Student: The target is an Hfq-related domain-containing protein from Cyanophyceae: MTEFNTGYPSVRRIQSFVKVKGEVEIKLLTNDVIIGKILWQDPHYLCVVDRSSTREFMIPRQAIAYVKA

The starting nanobody, numbered sequentially rather than by an antibody scheme, is: QVQLQESGGGLVQAGGSLRLSCAASGGDIDYLTMAWFRQAPGKAREFAAGIDGLFGKTDYEDSVKGRFTISRDNAKNTMYLQMNSLKPEDTAVYYCAAGPVGTSDDFRGEDNYDYWGKGTQVTVSS

Here is the predicted structure of the unmutated complex.
């Protein structure tokens, strides 16, 4: 799906995490877990800085199992 | 463009204290990794202390650990270095440096920092 609508509830919820700089848990379909803060989102990616390494991960939306606040 | 302005340097006797400030403009320190580097006369510039903007994670060079404390005031967009128990060996020009969060897990590399202040002199007399 290439359509990106900032009105979607999921997009708005993720954008609220970016705005408040909230820590989230992101589980990937690989079973990897990233705990950190979302810097930005676009139609294809979430960019998350990992707390333990302080390194950014650009995560394809399709690779995400869940985002836990 | 992020701009950095150091202040708070000066002359102090050994055992004394100073607090350095680094005011940032053109960028939010919550999204910057920031550090203090210092350069003593005739020596290479070296890392002293660093702080991550997102998590507040800190790192200190061994010779300053326990004596120096790096901190931030986000409302003033300013980083600080509290320097206690100063020694003549701490005499140096202290530089504030900043780079984007998320690009390195190492605070100590000069190459991680895109923006640099002009420096402030700290002189510790015996």

Where do they meet?

Tutor: Every structure and outcome here is computed, not measured. The site combines strands with neighbouring loops. In CDR1, binder D28 and D30 form salt bridges with target K21, and Y31 lies against target K21 and L39. In CDR2, L54 and F55 cover the patch around target K37 and V49. CDR3 runs along target T54, R55 and E56.

Student: For the first step, would G56S+T103R+D105E+F107Y bind less well than the starting design?

Tutor: No, it is predicted to bind better, and becomes the current lead. In CDR3, Y107's added hydroxyl hydrogen-bonds to target T54, and the longer E105 reaches target S53 as well as R55. Binder K57 also settles against T54, while S104 loses its backbone hydrogen bond there. R103 only grazes the target and S56 makes no steady contact. The new hydrogen bond plausibly helps, but no substitution is isolated.

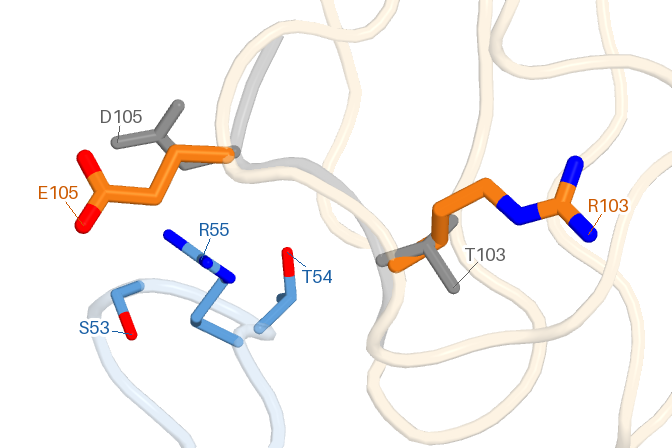
D105E and T103R near target S53, T54 and R55, with old side chains gray, new ones orange and target residues blue. Only one of the repeated predictions is pictured each time, with dashes for its possible hydrogen bonds; the text counts only contacts that most of the models share.

Student: How would you classify the effect of D52S+E105P on affinity?

Tutor: Strongly detrimental, by prediction. In the current lead, binder D52 rests against target T54, and E105 against S53 and R55. The variant has no reliable placement, so its contacts are unknown. Both acids disappear, and proline may constrain CDR3.

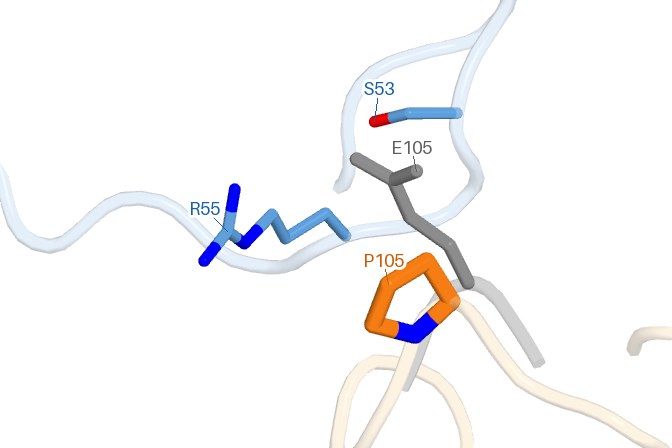
E105P beside target S53 and R55.

Student: Would you expect D30Y+F55Y+G102K+S104F to loosen the binder's hold?

Tutor: Yes, the predicted hold is far looser, and the pose uncertain. The substitutions remove D30's salt bridge to target K21, add a hydroxyl to the well-contacted F55 and enlarge the peripheral S104. Binder G102 pairs backbone to backbone with target E56, where a side chain might not fit. Any of these could be responsible.

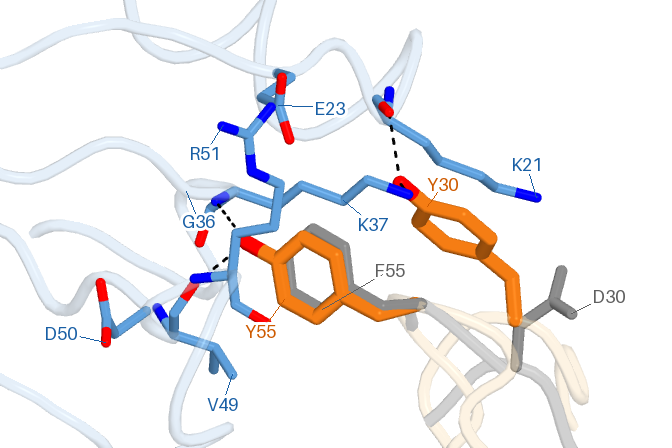
F55Y and D30Y with target K21, K37, V49 and R51.

Student: What is the binding outcome of D28R+Y31R?

Tutor: Impaired binding is predicted. Binder R31 keeps the tyrosine's contacts with target K21 and L39, but both new arginines put positive charge close to K21. Repulsion is the likely cost.

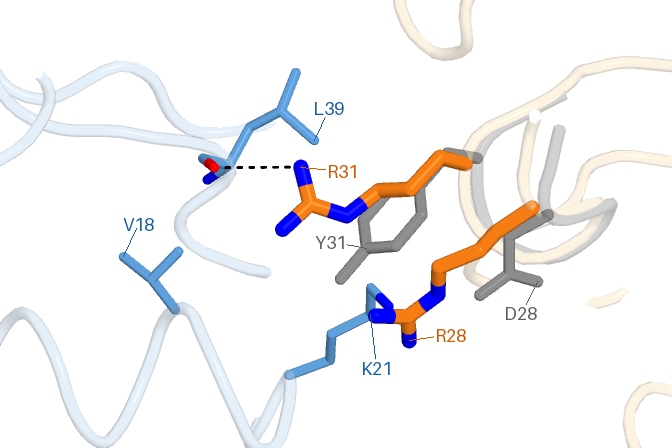
Y31R and D28R near target V18, K21 and L39.

Student: Would Y31S+Y107S bind less well than the current lead?

Tutor: Yes, far less well in the prediction, with no dependable pose. Serine retains a hydroxyl but probably cannot replace Y31's ring against target K21 and L39, or span Y107's distance to target T54.

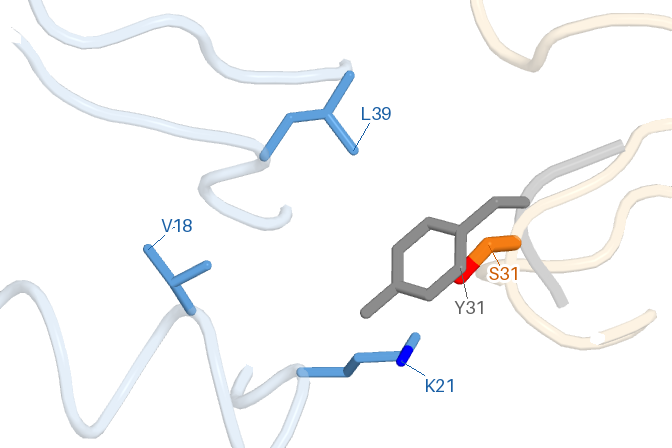
Y31S near target V18, K21 and L39.

Student: Is Y31P+D52T enhancing, neutral or detrimental?

Tutor: Its predicted effect is severely detrimental, and the binder's position is unresolved. Proline removes the ring lying on target L39 and may reshape CDR1, while threonine replaces the acid beside target T54 with a branched neutral group.

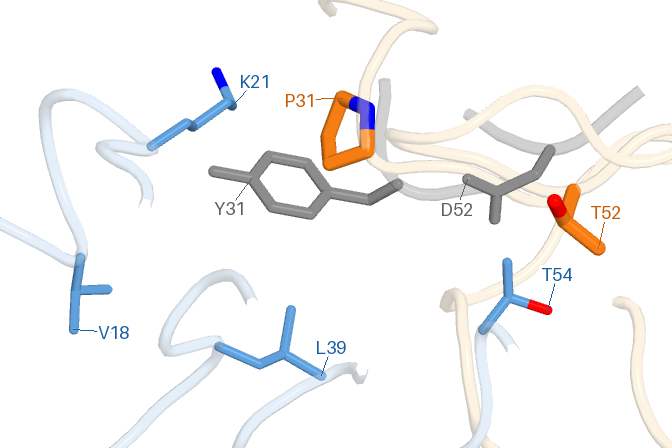
Y31P and D52T with target K21, L39 and T54.

Student: Should T33V+N112D loosen the hold?

Tutor: Yes, it is expected to loosen it greatly. Neither position touches the target steadily, before or after. Yet binder D52 and Y107 lose their contacts with target T54, while K57 gains a hydrogen bond to the target's R51 backbone and S104 regains its bond to T54. An indirect shift of the loops is possible, but the contacts don't explain so large a loss.

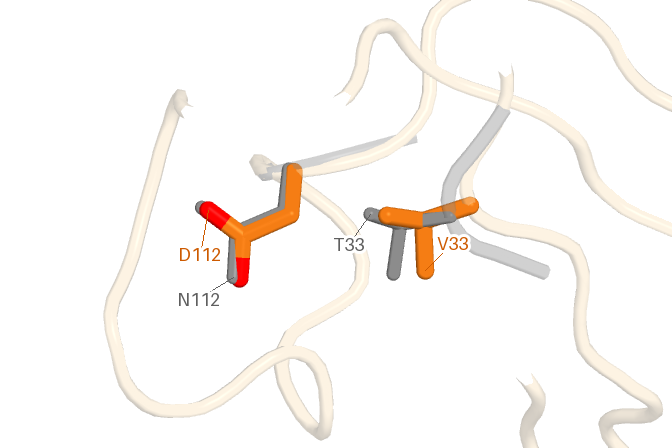
T33V and N112D, with no target residue close enough to draw.

Student: How does R103T+S104T+E105D+Y107F fare?

Tutor: Predicted binding is impaired. This largely restores the starting CDR3. Binder D105 forms a salt bridge with target R55 and T104 a backbone hydrogen bond with target T54, while T103 remains marginal. However, the S53 contact goes, and F107 cannot make tyrosine's hydrogen bond to T54. The gains apparently don't cover the losses.

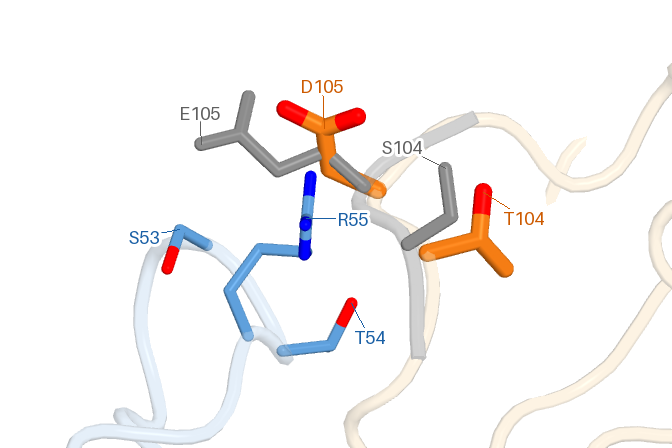
E105D and S104T beside target S53, T54 and R55.

Student: Would Y31G+L54F+G102A+Y107K bind less well?

Tutor: Yes, much less well by prediction, and no clear pose emerges. Both tyrosine rings go, binder G102 gains a methyl at its backbone pairing, and phenylalanine may crowd the space L54 fills against target K37, L39 and V49.

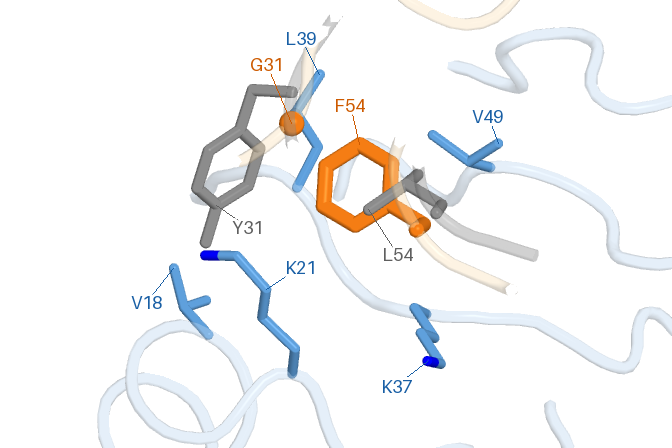
L54F and Y31G with target K21, K37, L39 and V49.

Student: How would you class D28Y+Y31Q+G102L+E105N?

Tutor: As highly detrimental in the model, which cannot place it convincingly. Binder D28 only brushes target K21 in the current lead. Likelier costs are losing Y31's ring, adding bulk opposite target E56 and removing the acid beside target R55.

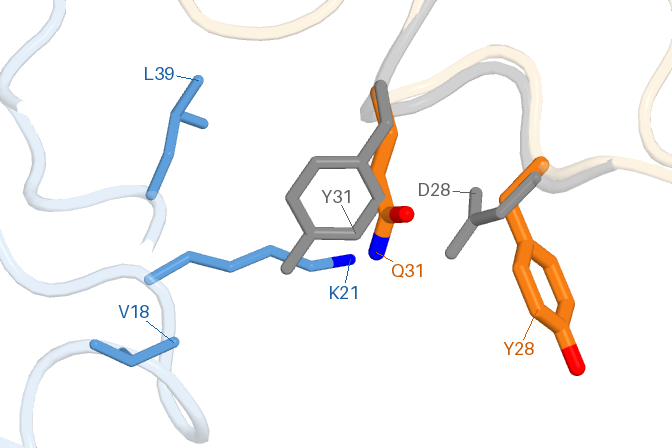
Y31Q and D28Y near target K21 and L39, with the variant laid onto the current lead's pose.

Student: Would R103K+S104T loosen the hold?

Tutor: No, the predicted hold is about the same, so the current lead stays. Both positions previously just skimmed the target. Now binder K103 forms a salt bridge with target E56, and T104 a backbone hydrogen bond with target T54. Exposed polar contacts may gain little over contact with water.

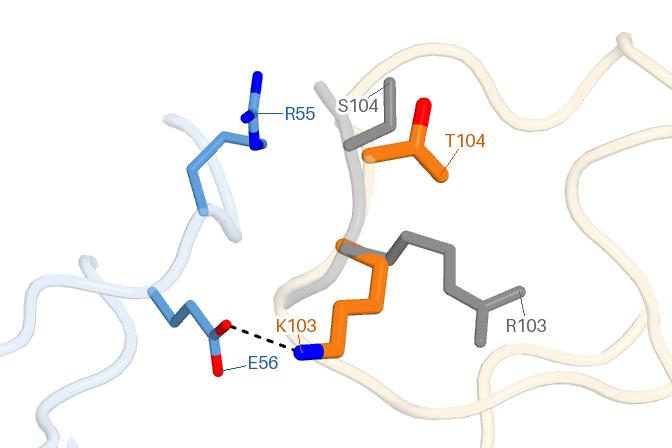
S104T and R103K beside target R55 and E56.

Student: What happens to binding with Y31W+V101W?

Tutor: It is predicted to be badly impaired, leaving the pose in doubt. Binder Y31 and V101 both lean on target L39, and two tryptophans may be too bulky to share that surface.

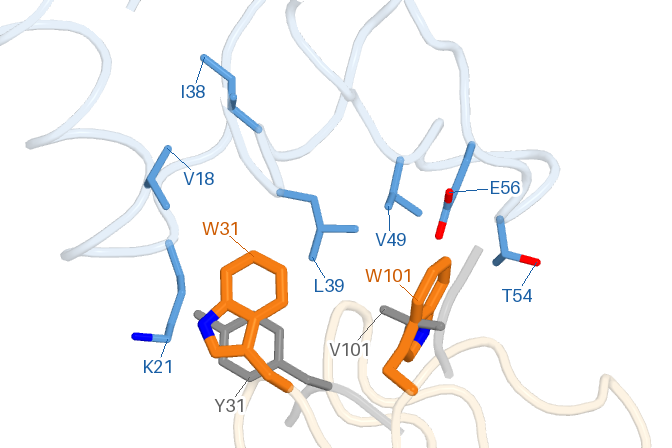
Y31W and V101W with target K21, L39, V49 and E56.

Student: Would D52Y+F55M+S104R+E105I bind less well than the current lead?

Tutor: Yes, the modelled binding is far weaker, with no trustworthy arrangement. Methionine lacks the flat ring that binder F55 lays across target G36, K37, V49, D50 and R51. Tyrosine may crowd target T54, and adding arginine while removing E105 could disfavor the approach to target R55.

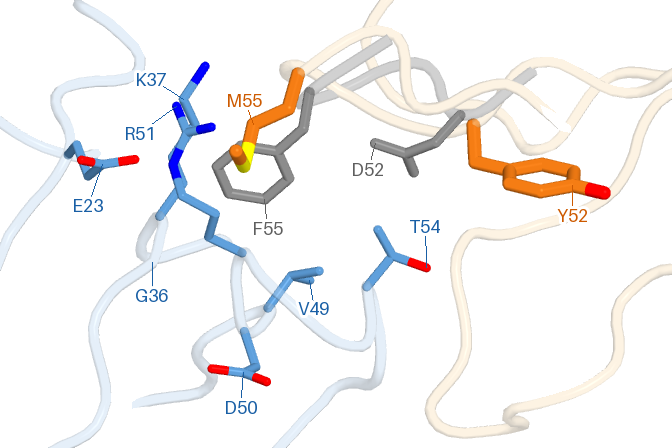
F55M and D52Y near target K37, V49 and T54, with the variant laid onto the current lead's pose.

Student: Which way does D28Q+L54M+K57N+E105L move affinity?

Tutor: Sharply downward, according to the prediction, and its contacts cannot be read reliably. Asparagine may be too short for binder K57's hydrogen bond to the target's S52 backbone. Methionine changes L54's fit against target L39 and V49, and the acids near target K21 and R55 go too.

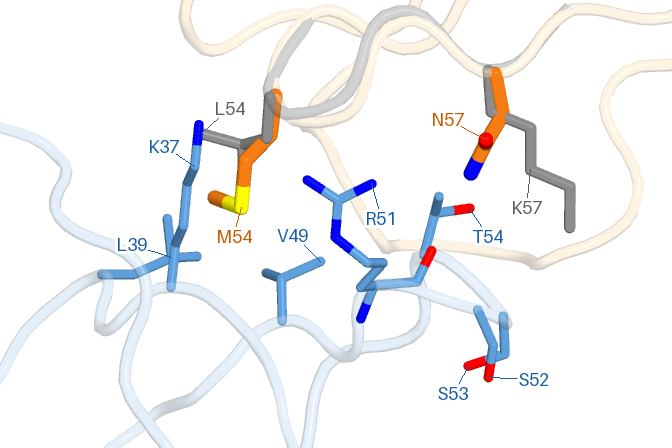
L54M and K57N near target L39, V49 and S52, with the variant laid onto the current lead's pose.

Student: Do you expect F55W+S104N to loosen the hold?

Tutor: Yes, the computed hold is much looser. Binder W55 keeps phenylalanine's contacts and adds a hydrogen bond to target E23, while N104 stays peripheral. K57 gains a bond to the target's R51 backbone, but D52 and Y107 lose their contacts with target T54. The larger ring may gain locally while displacing its neighbours, though it isn't tested alone.

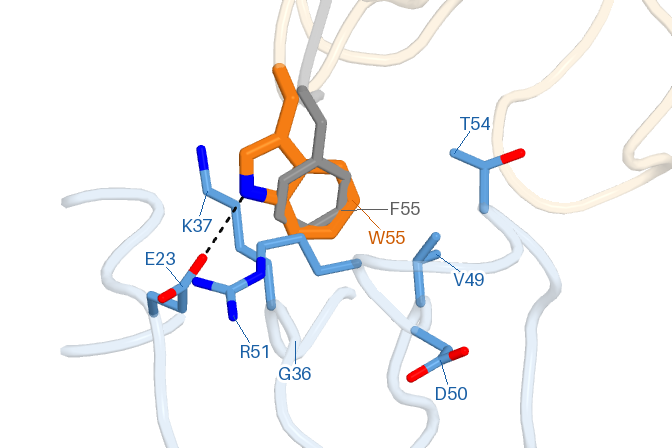
F55W among target E23, G36, K37, V49 and R51.

Student: How would you describe the outcome of Y31Q+G102Q+E105L+Y107S?

Tutor: Greatly impaired binding is predicted, without a settled pose. The binder loses Y31's ring and changes the CDR3 residues that meet target T54, R55 and E56, so several supports may fail together.

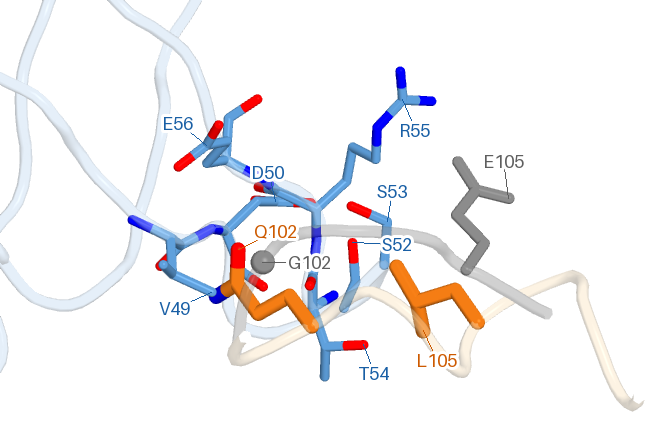
G102Q and E105L near target T54, R55 and E56, with the variant laid onto the current lead's pose.

Student: Would Y31F+L32M+L54I+F55Y bind less well?

Tutor: Yes, it is predicted to bind far less well, and its placement is unclear. Binder L32 has no steady target contact, but the other three line the surface around target L39 and V49. Even moving a branch point or adding or removing a hydroxyl may upset a close fit.

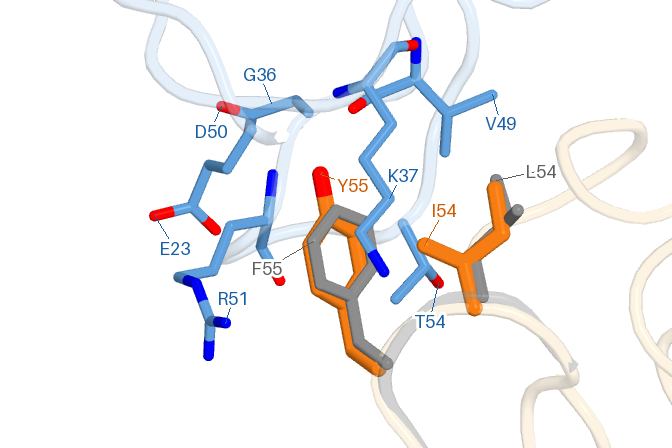
F55Y and L54I near target K37, V49 and R51, with the variant laid onto the current lead's pose.

Student: How do you classify D52V+F55N+K57R+R103G?

Tutor: As very detrimental in the prediction, with no credible docking. Losing binder F55's broad ring contact is a natural suspect. However, D52 and K57, both against target T54, also change, and glycine may make CDR3 floppier.

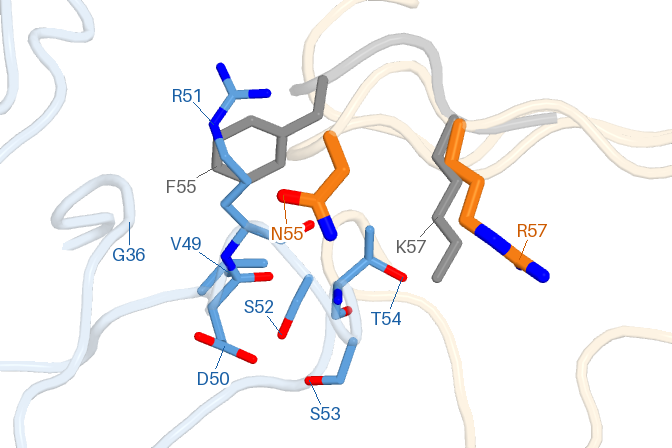
F55N and K57R near target V49, R51, S52 and T54, with the variant laid onto the current lead's pose.

Student: Would you expect D30Y+G99F to loosen the hold?

Tutor: No, it is predicted to tighten it, and becomes the current lead. Binder Y30 gives up the salt bridge to target K21 but still lies against that lysine, and hydrogen-bonds to target K37. R103 gains a salt bridge with target E56, while Y31 loses contact with K21 and E105 with S53. F99 has no steady target contact, so it may act through CDR3's shape. D30Y also appears in the much weaker third step, so its own contribution remains unsettled.

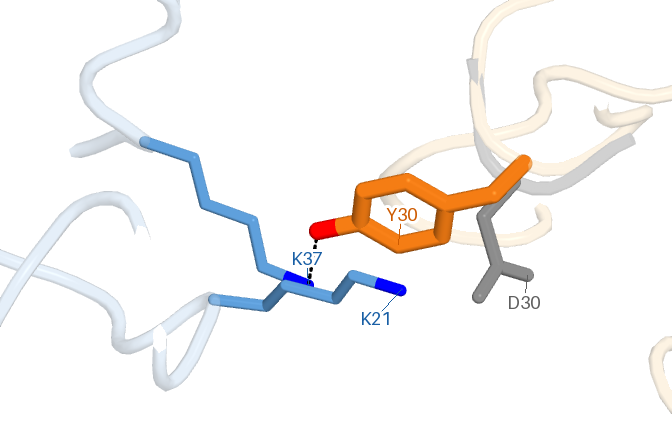
D30Y beside target K21 and K37.

Student: Which design is best overall?

Tutor: This one, carrying D30Y+G56S+G99F+T103R+D105E+F107Y: QVQLQESGGGLVQAGGSLRLSCAASGGDIYYLTMAWFRQAPGKAREFAAGIDGLFSKTDYEDSVKGRFTISRDNAKNTMYLQMNSLKPEDTAVYYCAAFPVGRSEDYRGEDNYDYWGKGTQVTVSS

It is predicted to bind far better than the starting design, though its modelled interface is only moderately certain.

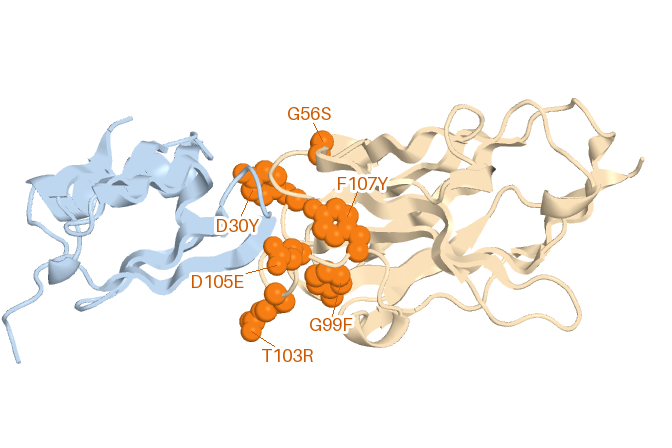
The final complex, with the target pale blue, the binder pale orange and side chains that differ from the start as orange spheres.

Student: So what does this target want from a binder?

Tutor: The predictions favor a closely fitted hydrophobic centre: binder Y31 and V101 on target L39, L54 on target L39 and V49, and F55 across the patch around target G36 and V49. They also favor glycine at binder 102, pairing with the target's E56 backbone.

Around that centre, they favor tyrosines at binder 30 and 107, hydrogen-bonding to target K37 and T54. Binder D52 and K57 stay against T54, with K57 also bonding to the target's S52 backbone. A basic residue at binder 103 can meet target E56, and both improved designs have glutamate at 105.

They disfavor positive charge near target K21, resizing the central side chains, and changes that cost the T54 contacts, even from a distance. Because the substitutions come in groups, these preferences are inferences, and an added hydrogen bond or salt bridge does not by itself mean better predicted binding.